# Mutating an antibody against a halobacterial HTH HARE-type protein

The target is an HTH HARE-type domain-containing protein from Halobacteria.

Target sequence: MIATRPPGFEQLLDVLEEAEEPLTAREILERLQARDVDAFETPYRVATVLGQIEERGGPVDVVEGSPYRYRSVE

Starting antibody Fv, each chain numbered sequentially: VH: EVTLKESGPALVKPTQTLTLTCTFSGFSLSSGWRRVGWIRQPPGKALEWLANIYSKDNKFYNPSLKNRLTISKDTSKNQVVLTMTNMDPVDTATYYCARGFELRLDVWGQGTMVTVSS VL: DIQMTQSPSSLSASVGDRVTITCLASEDIDDFLAWYQQKPGKAPKLLIYAADELESGVPSRFSGSGSGTDYTLTISSLQPEDFATYYCQQEQNSPATFGGGTKVEIK

A model of the two together, with the target as the first chain:
């Protein structure tokens, strides 16, 4: 077994790292879909994975808003 | 087992500041996307969210009340504290603290009734 | 703020009835919706999250559905312990907001 990360994990982080501003879960999903990444079906699932990455100490932060936004934390 | 318990005064006079403490066990606010939130419910009325504090110390307040609310945490004591200034009889309610896990409030405290009256 | 409009505000039903409760969000909340049950004198209890995901330990007669702005909680066969007030909540936008509640009473 060569990798244990779920499909789309790396592309998810790439989307955030390439963004110049915090993105909503819907915007993140749309950018993933534009790259033909189909690992996430809903914005809720994007937000859930981002929360899990952040919980593990990964480079993701939550920004208050309407709706909430997410960003890469260098 | 995850538990939360609210403590604070049962009676507050108008204009006073209310201080409520949420003491919890079975989880930590030292890391992750976990949060403790405060919610109130006036007698016979709907639930109203007040504030959240996250493990990373991000703080969010209901905009209609933000100039009256302050939330803080002490992770070494497993406590979250809410203060609410300039209390008014309309603020009479049961006040709950609850744990947020991911995007939901999965465990609630039993609530504490706060009456604001002269 | 996202306004959550819950209907009906109350209903009367008999044991065994199918009960549906609706929640309308003032804008698209992308399934960031939870349902809570509250019995008198008790704290709310989480039933459903992500619009249709059943919380662990919650009976399968509870189900959630909907998308966008329109969401529904269904109790397929009402039981005596299901007489309570039910609330929806969105958490896509700050502030998190609750519906006005639906009281389910015995007929």
């Amino acid at each position: 077994m060569i990798a244990t990360r779920p499909p789309g994990f790396e592309q998810l982080l790439d989307v955030l790292e390439e963004a110049e501003e915090p993105l909503t879960a819907r915007e993140i999903l749309e950018r993933l879909q534009a790259r033909d990444v189909d690992a996430f079906e809903t914005p809720y699932r994007v937000a859930t994975v981002l929360g899990q990455i952040e919980e593990r100490g990964g480079p993701v932060d939550v920004v208050e808003g309407s709706p909430y936004r997410y960003r890469s934390v260098e | 087992e995850v538990t939360l318990k609210e403590s604070g005064p049962a009676l507050v006079k108008p204009t006073q500041t209310l201080t409520l403490t949420c003491t919890f066990s079975g989880f930590s606010l030292s890391s992750g996307w976990r949060r403790v939130g405060w919610i109130r419910q006036p007698p016979g009325k709907a639930l109203e969210w007040l504030a959240n504090i996250y493990s990373k110390d991000n703080k969010f307040y209901n905009p209609s009340l933000k100039n009256r609310l302050t939330i803080s945490k002490d992770t070494s004591k497993n406590q979250v504290v809410l203060t609410m200034t300039n209390m008014d009889p309309v603020d009479t309610a049961t006040y709950y603290c609850a744990r947020g896990f991911e995007l939901r409030l999965d465990v609630w405290g039993q609530g504490t009734m706060v009456t604001v009256s002269s | 703020d996202i306004q959550m409009t819950q209907s009906p505000s109350s209903l009367s039903a008999s044991v065994g009835d199918r009960v549906t409760i609706t929640c309308l969000a003032s804008e698209d909340i992308d399934d960031f919706l939870a349902w809570y049950q509250q019995k008198p004198g008790k704290a709310p209890k989480l039933l459903i999250y992500a619009a249709d995901e059943l919380e662990s330990g919650v009976p399968s007669r509870f189900s959630g559905s909907g998308s966008g702005t329109d969401y529904t909680l269904t109790i397929s066969s009402l039981q005596p312990e299901d007489f309570a007030t039910y609330y929806c909540q969105q958490e896509q936008n700050s502030p998190a907001t609750f519906g006005g509640g639906t009281k389910v009473e015995i007929k």

Every structure and change in binding described here comes from computation rather than measurement.

## Light S94->A

What happens when this CDR-L3 serine loses its hydroxyl?

Prediction: The candidate underperforms the starting design in silico. Light S94 hydrogen-bonds to target E64, rests against Y68 and makes backbone bonds to G65 and S66. Alanine cannot form a side-chain hydrogen bond, which may be why no reliable complex emerges.

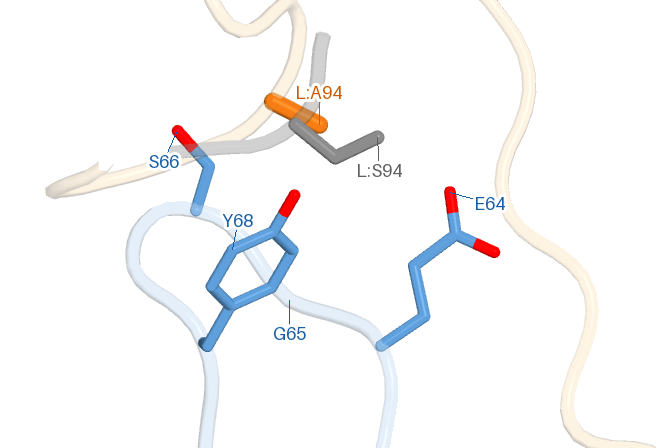
Light S94->A beside target E64, G65, S66 and Y68, with the old side chain gray, the new one orange and target residues blue. Each close-up shows one of several predicted models, with close polar atoms joined by dashes; a bond that most other predictions lack is treated as absent in the text.

## Heavy Y61->R + light Q92->I

How does an arginine in CDR-H2 combine with an isoleucine in CDR-L3?

Prediction: Modelled binding is weaker. Heavy Y61 has no consistent target contact, while light Q92 lies against target P67 and pairs backbones with Y68. The candidate's placement is uncertain, so the contacts cannot say which mutation is responsible.

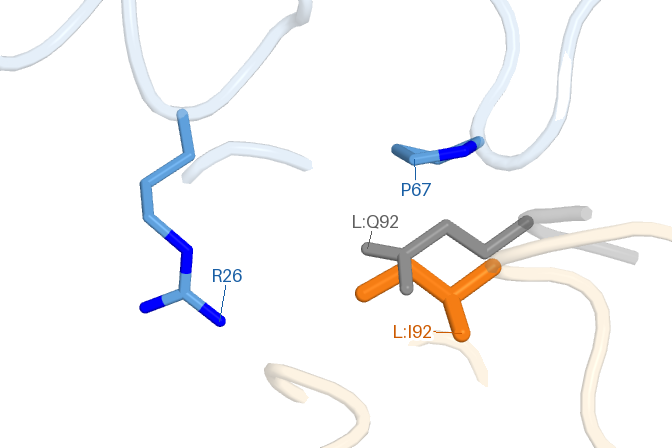
Light Q92->I with target R26 and P67.

## Heavy G32->R + light D30->K

What does positive charge do in CDR-H1 and CDR-L1?

Prediction: The pair is expected to reduce affinity. Heavy G32 only grazes target E54 and E55, but light D30 forms a salt bridge with target R26. Lysine would replace that attraction with repulsion, a plausible cause, though the new contacts are unresolved.

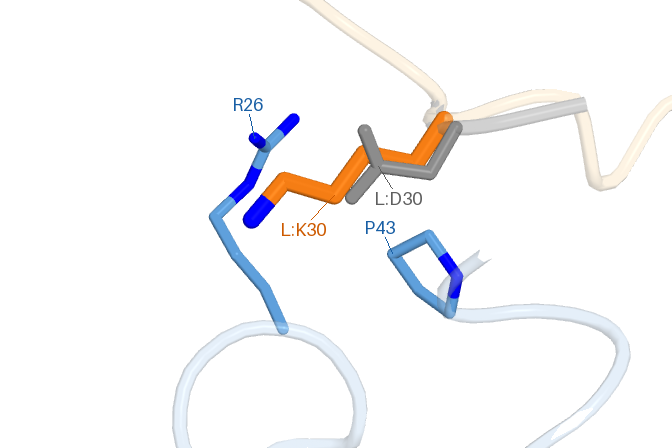
Light D30->K, overlaid on the earlier pose, with target R26 and P43.

## Light N93->G + light S94->A

Does alanine at light 94 behave differently next to glycine?

Prediction: This candidate outperforms in silico and becomes the baseline. Light N93 leans on target S66 and P67, whereas glycine just skims that loop. Light A94 loses the bond to target E64 but keeps the backbone bond to G65. Since alanine alone underperforms, glycine makes the difference, perhaps by letting CDR-L3 bend to fit.

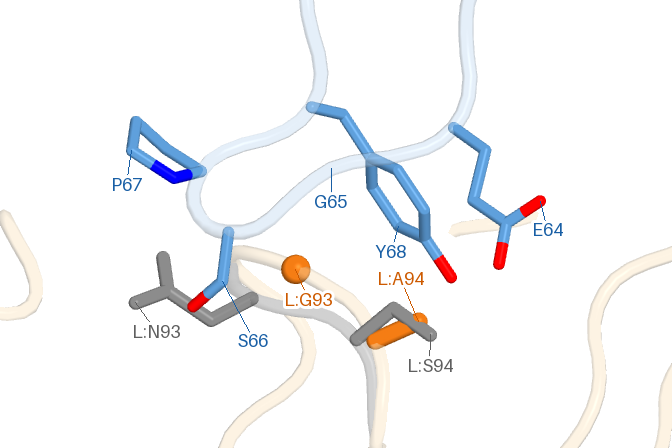
Light N93->G + light S94->A along the target loop from E64 to Y68.

## Heavy N52->D + light G93->I

What if that glycine becomes isoleucine while CDR-H2 gains an acid?

Prediction: The computed effect is strongly negative. Both original residues sit at the edge of contact with target Y68, and the candidate has no dependable placement. A branched side chain may restrict CDR-L3, although the added charge could also contribute.

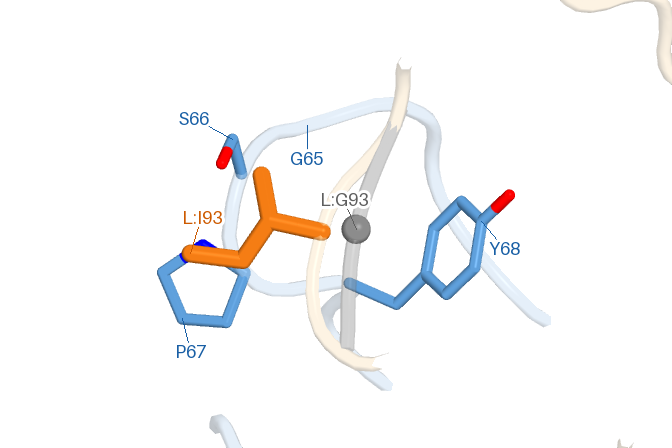
Light G93->I, overlaid on the earlier pose, with target G65 through Y68.

## Heavy F101->V + light D31->R

How do two changes at the margins of the interface fare?

Prediction: Binding is predicted to be weaker. Heavy 101 in CDR-H3 has no lasting target contact before or after. Light 31 loses a faint touch on target Y44, while heavy E102 gains contact with target T48. These shifts do not explain the decline.

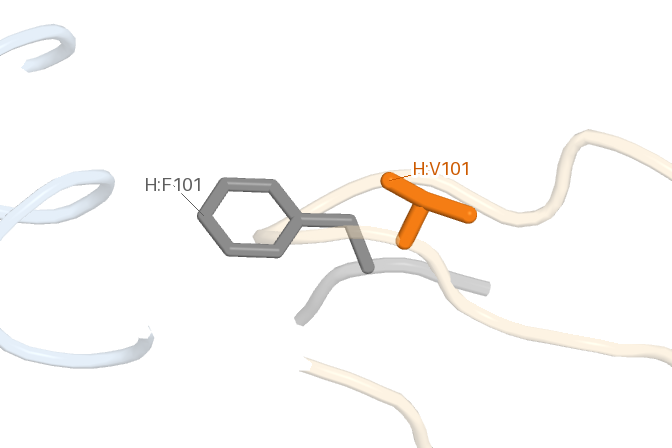
Heavy F101->V, with the old binder overlaid on the new pose and no target residue near enough to draw.

## Heavy W33->L + light F32->T

What follows when smaller side chains replace two aromatic rings?

Prediction: Expected affinity falls sharply. Heavy W33 nestles among target L50, G51, E54, V62 and Y70, and light F32 covers target P43, Y44 and A47. No convincing complex forms, possibly because two broad packing surfaces shrink at once.

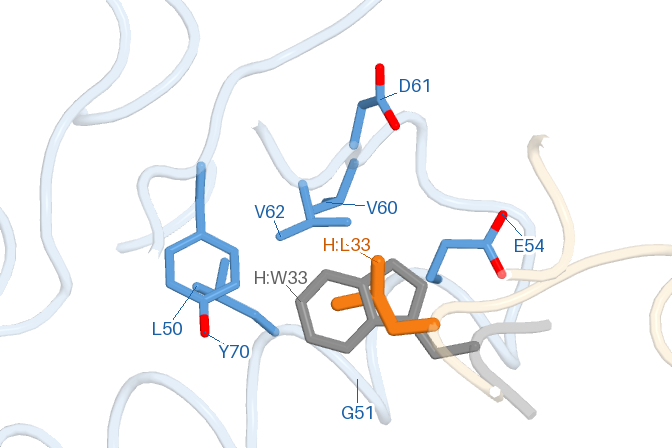
Heavy W33->L among target residues including L50, G51, E54, V62 and Y70.

## Light D30->R + light A94->T

What about arginine at light 30, with threonine in CDR-L3?

Prediction: The candidate underperforms badly in silico. Its geometry is uncertain, but arginine, like lysine, would probably repel target R26 where aspartate attracts it. Threonine might also disturb the backbone bond between light 94 and target G65.

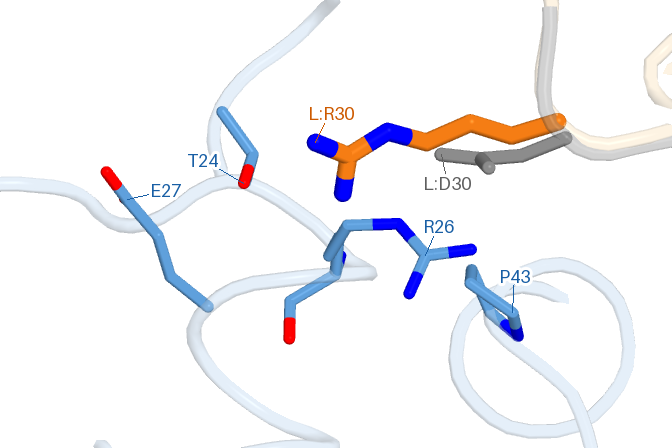
Light D30->R, overlaid on the earlier pose, with target T24, R26, E27 and P43.

## Heavy G32->Y + heavy L103->F

How does the target respond to extra rings in CDR-H1 and CDR-H3?

Prediction: Modelled binding is stronger, and both mutations join the baseline. Unlike glycine, heavy Y32 reaches target G51, V62 and Y70 and hydrogen-bonds to the A47 backbone. Heavy F103 keeps leucine's contacts with target Y44 and A47 and adds Y68. This new packing seems to outweigh what heavy W33 gives up at target L50, E54 and Y70.

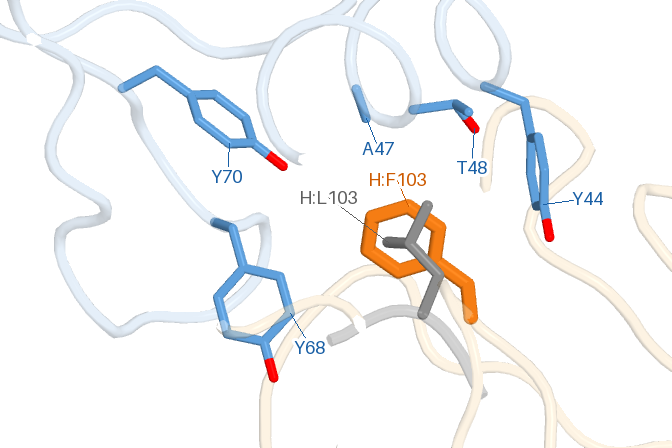
Heavy L103->F with target Y44, A47, T48, Y68 and Y70.

## Heavy F101->Y + light P95->L

What comes of adding a hydroxyl in CDR-H3 and replacing the CDR-L3 proline?

Prediction: The pair is expected to enhance affinity and is carried forward. Light L95 meets target S66, where proline had no stable contact, while heavy 101 remains unengaged. Elsewhere, heavy Y54 settles against target E64 and Y68, heavy K56 gains a salt bridge to target D61, and light F32 leaves target P43. The benefit may therefore be partly indirect.

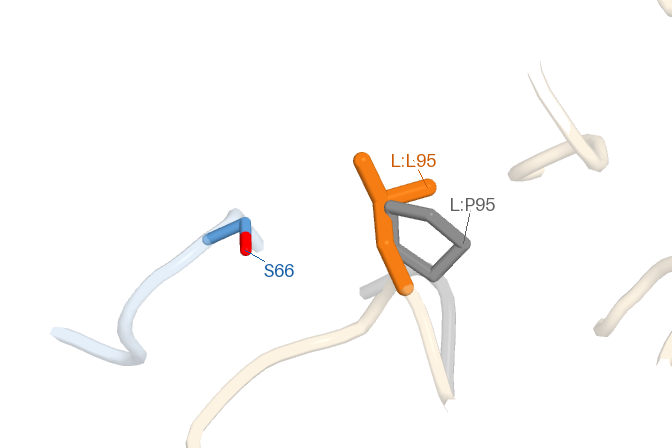
Light P95->L beside target S66.

## Heavy F103->L + light D31->S

Does it matter if heavy 103 returns to leucine as light 31 loses its charge?

Prediction: Computed binding is essentially unchanged, so the baseline stays. Leucine retains target Y44 and Y68 while losing A47, and light 31 remains peripheral. Either hydrophobic residue seems adequate at heavy 103.

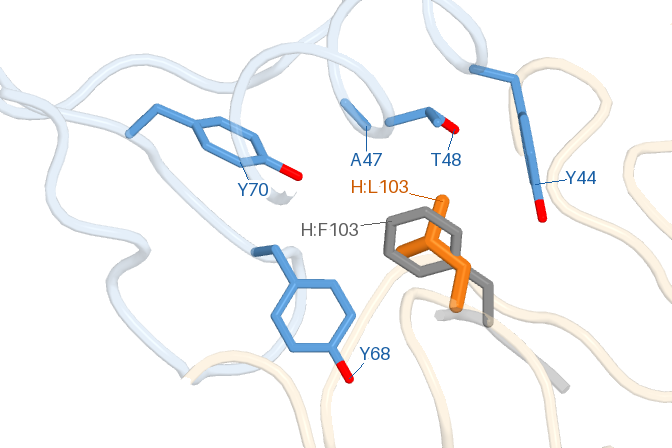
Heavy F103->L with target Y44, A47, T48, Y68 and Y70.

## Heavy W33->F

What does a smaller ring at heavy 33 do on its own?

Prediction: The modelled effect is positive, and phenylalanine enters the baseline. Tryptophan touches target T48, G51 and E55, yet its replacement holds no steady contact. Heavy Y32 moves from target G51 and V62 to E55, and new hydrogen bonds join heavy Y101 to target E55 and heavy E102 to target Q52. The smaller ring may give its neighbors room to engage.

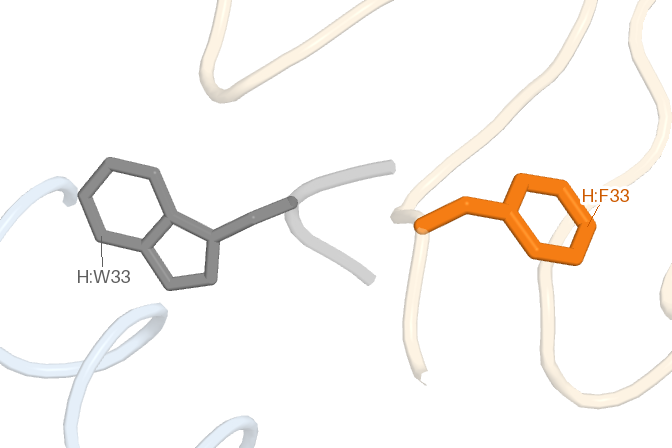
Heavy W33->F, with the old binder overlaid on the new pose and no target residue near enough to draw.

## Heavy Y32->P + light G93->L

How do proline in CDR-H1 and leucine in CDR-L3 perform together?

Prediction: Binding is predicted to be much weaker. Proline touches target E54 and E55 but lacks tyrosine's hydrogen bond to E54. Leucine presses on target S66 and P67, which glycine only brushes, while light E91 loses target Y68 and light Q92 loses target P67. Bulk at light 93 may displace useful neighbors.

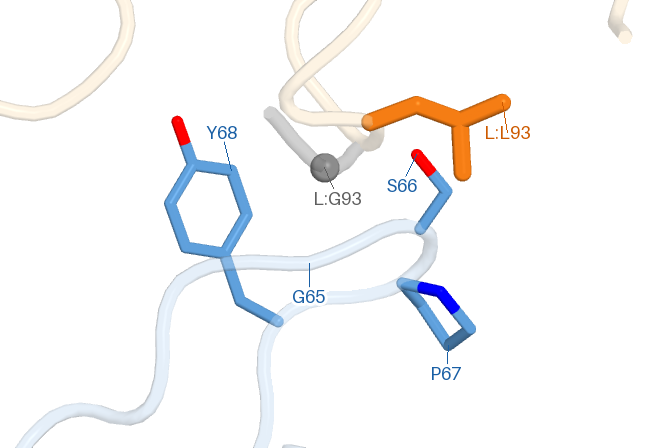
Light G93->L with target G65 through Y68.

## Heavy K56->D + heavy F103->G

What results from reversing a CDR-H2 charge and removing a CDR-H3 side chain?

Prediction: The mutations are expected to reduce affinity greatly. Heavy K56 forms salt bridges with target E54, D61 and E64, whereas aspartate puts a like charge beside E64. Glycine gives up all of heavy F103's packing on target Y44, A47 and Y68. Either loss could account for the drop.

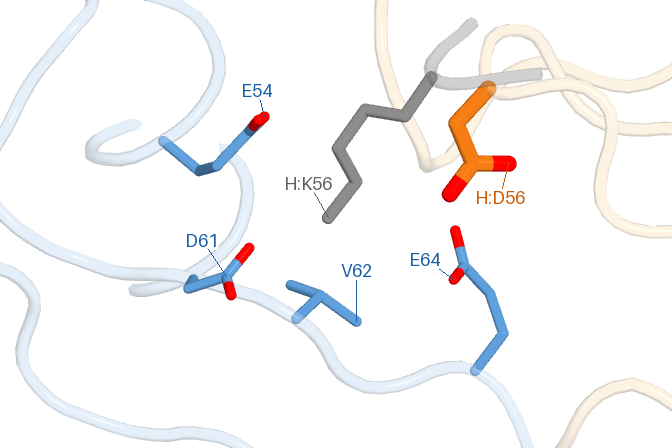
Heavy K56->D with target E54, D61, V62 and E64.

## Light F32->D + light E91->L

What if a ring becomes an acid, and an acid becomes hydrophobic?

Prediction: The computed effect is markedly negative. Light F32 sits against target Y44 and A47, and light E91 hydrogen-bonds to target Y68. The candidate cannot be placed reliably, but aspartate probably suits that nonpolar patch poorly, and leucine's side chain cannot supply the bond.

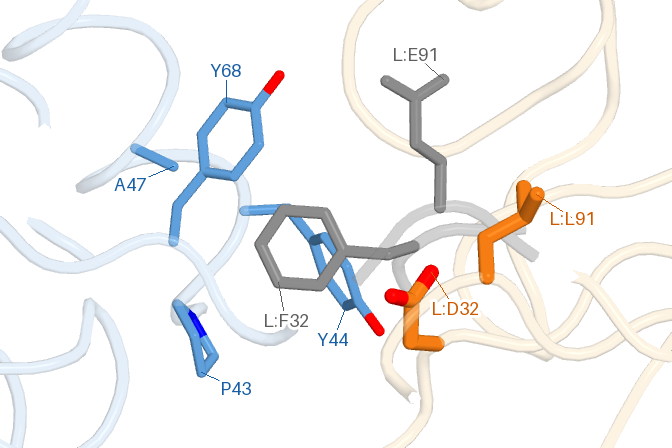
Light F32->D + light E91->L with target P43, Y44, A47 and Y68.

## The resulting design

The best design carries heavy G32->Y + W33->F + F101->Y + L103->F and light N93->G + S94->A + P95->L. Its predicted binding is far stronger than the starting design's, and its interface is modelled with confidence.

Final sequence: VH: EVTLKESGPALVKPTQTLTLTCTFSGFSLSSYFRRVGWIRQPPGKALEWLANIYSKDNKFYNPSLKNRLTISKDTSKNQVVLTMTNMDPVDTATYYCARGYEFRLDVWGQGTMVTVSS VL: DIQMTQSPSSLSASVGDRVTITCLASEDIDDFLAWYQQKPGKAPKLLIYAADELESGVPSRFSGSGSGTDYTLTISSLQPEDFATYYCQQEQGALATFGGGTKVEIK

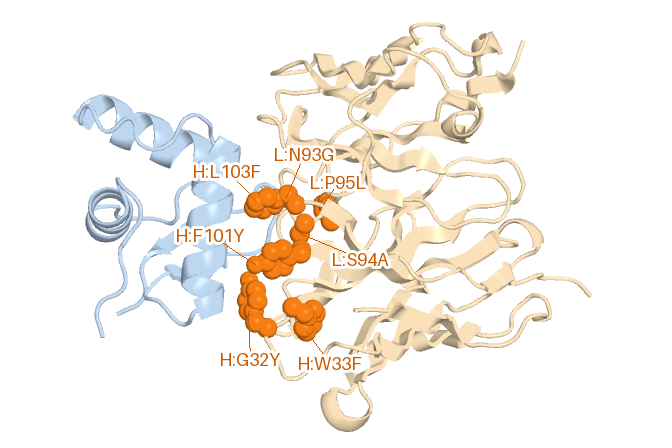
The final complex, with the target pale blue, the binder pale orange and mutated side chains as orange spheres.

## What this target wants

The predictions favor complementary charges: lysine at heavy 56 facing target E54, D61 and E64, and aspartates at light 28 and 30 facing target R26. Around target Y44 and A47 they favor hydrophobic cover, from phenylalanine at light 32 and phenylalanine or leucine at heavy 103.

Hydrogen bonds complete the modelled interface. Heavy Y32, Y101 and E102 reach target E54, E55 and Q52 respectively, with phenylalanine preferred to tryptophan at heavy 33 in this setting. Heavy Y54 and light E91 both bond to target Y68. Along the target's G65 to Y68 loop, the predictions favor backbone bonds from CDR-L3, with glycine at light 93 beside A94 and L95.

Most mutations come in pairs, so individual blame is tentative. Still, the predictions argue against positive charge at light 30, acids at heavy 56 or light 32, bulk at light 93, and stripping the side chain from heavy 103.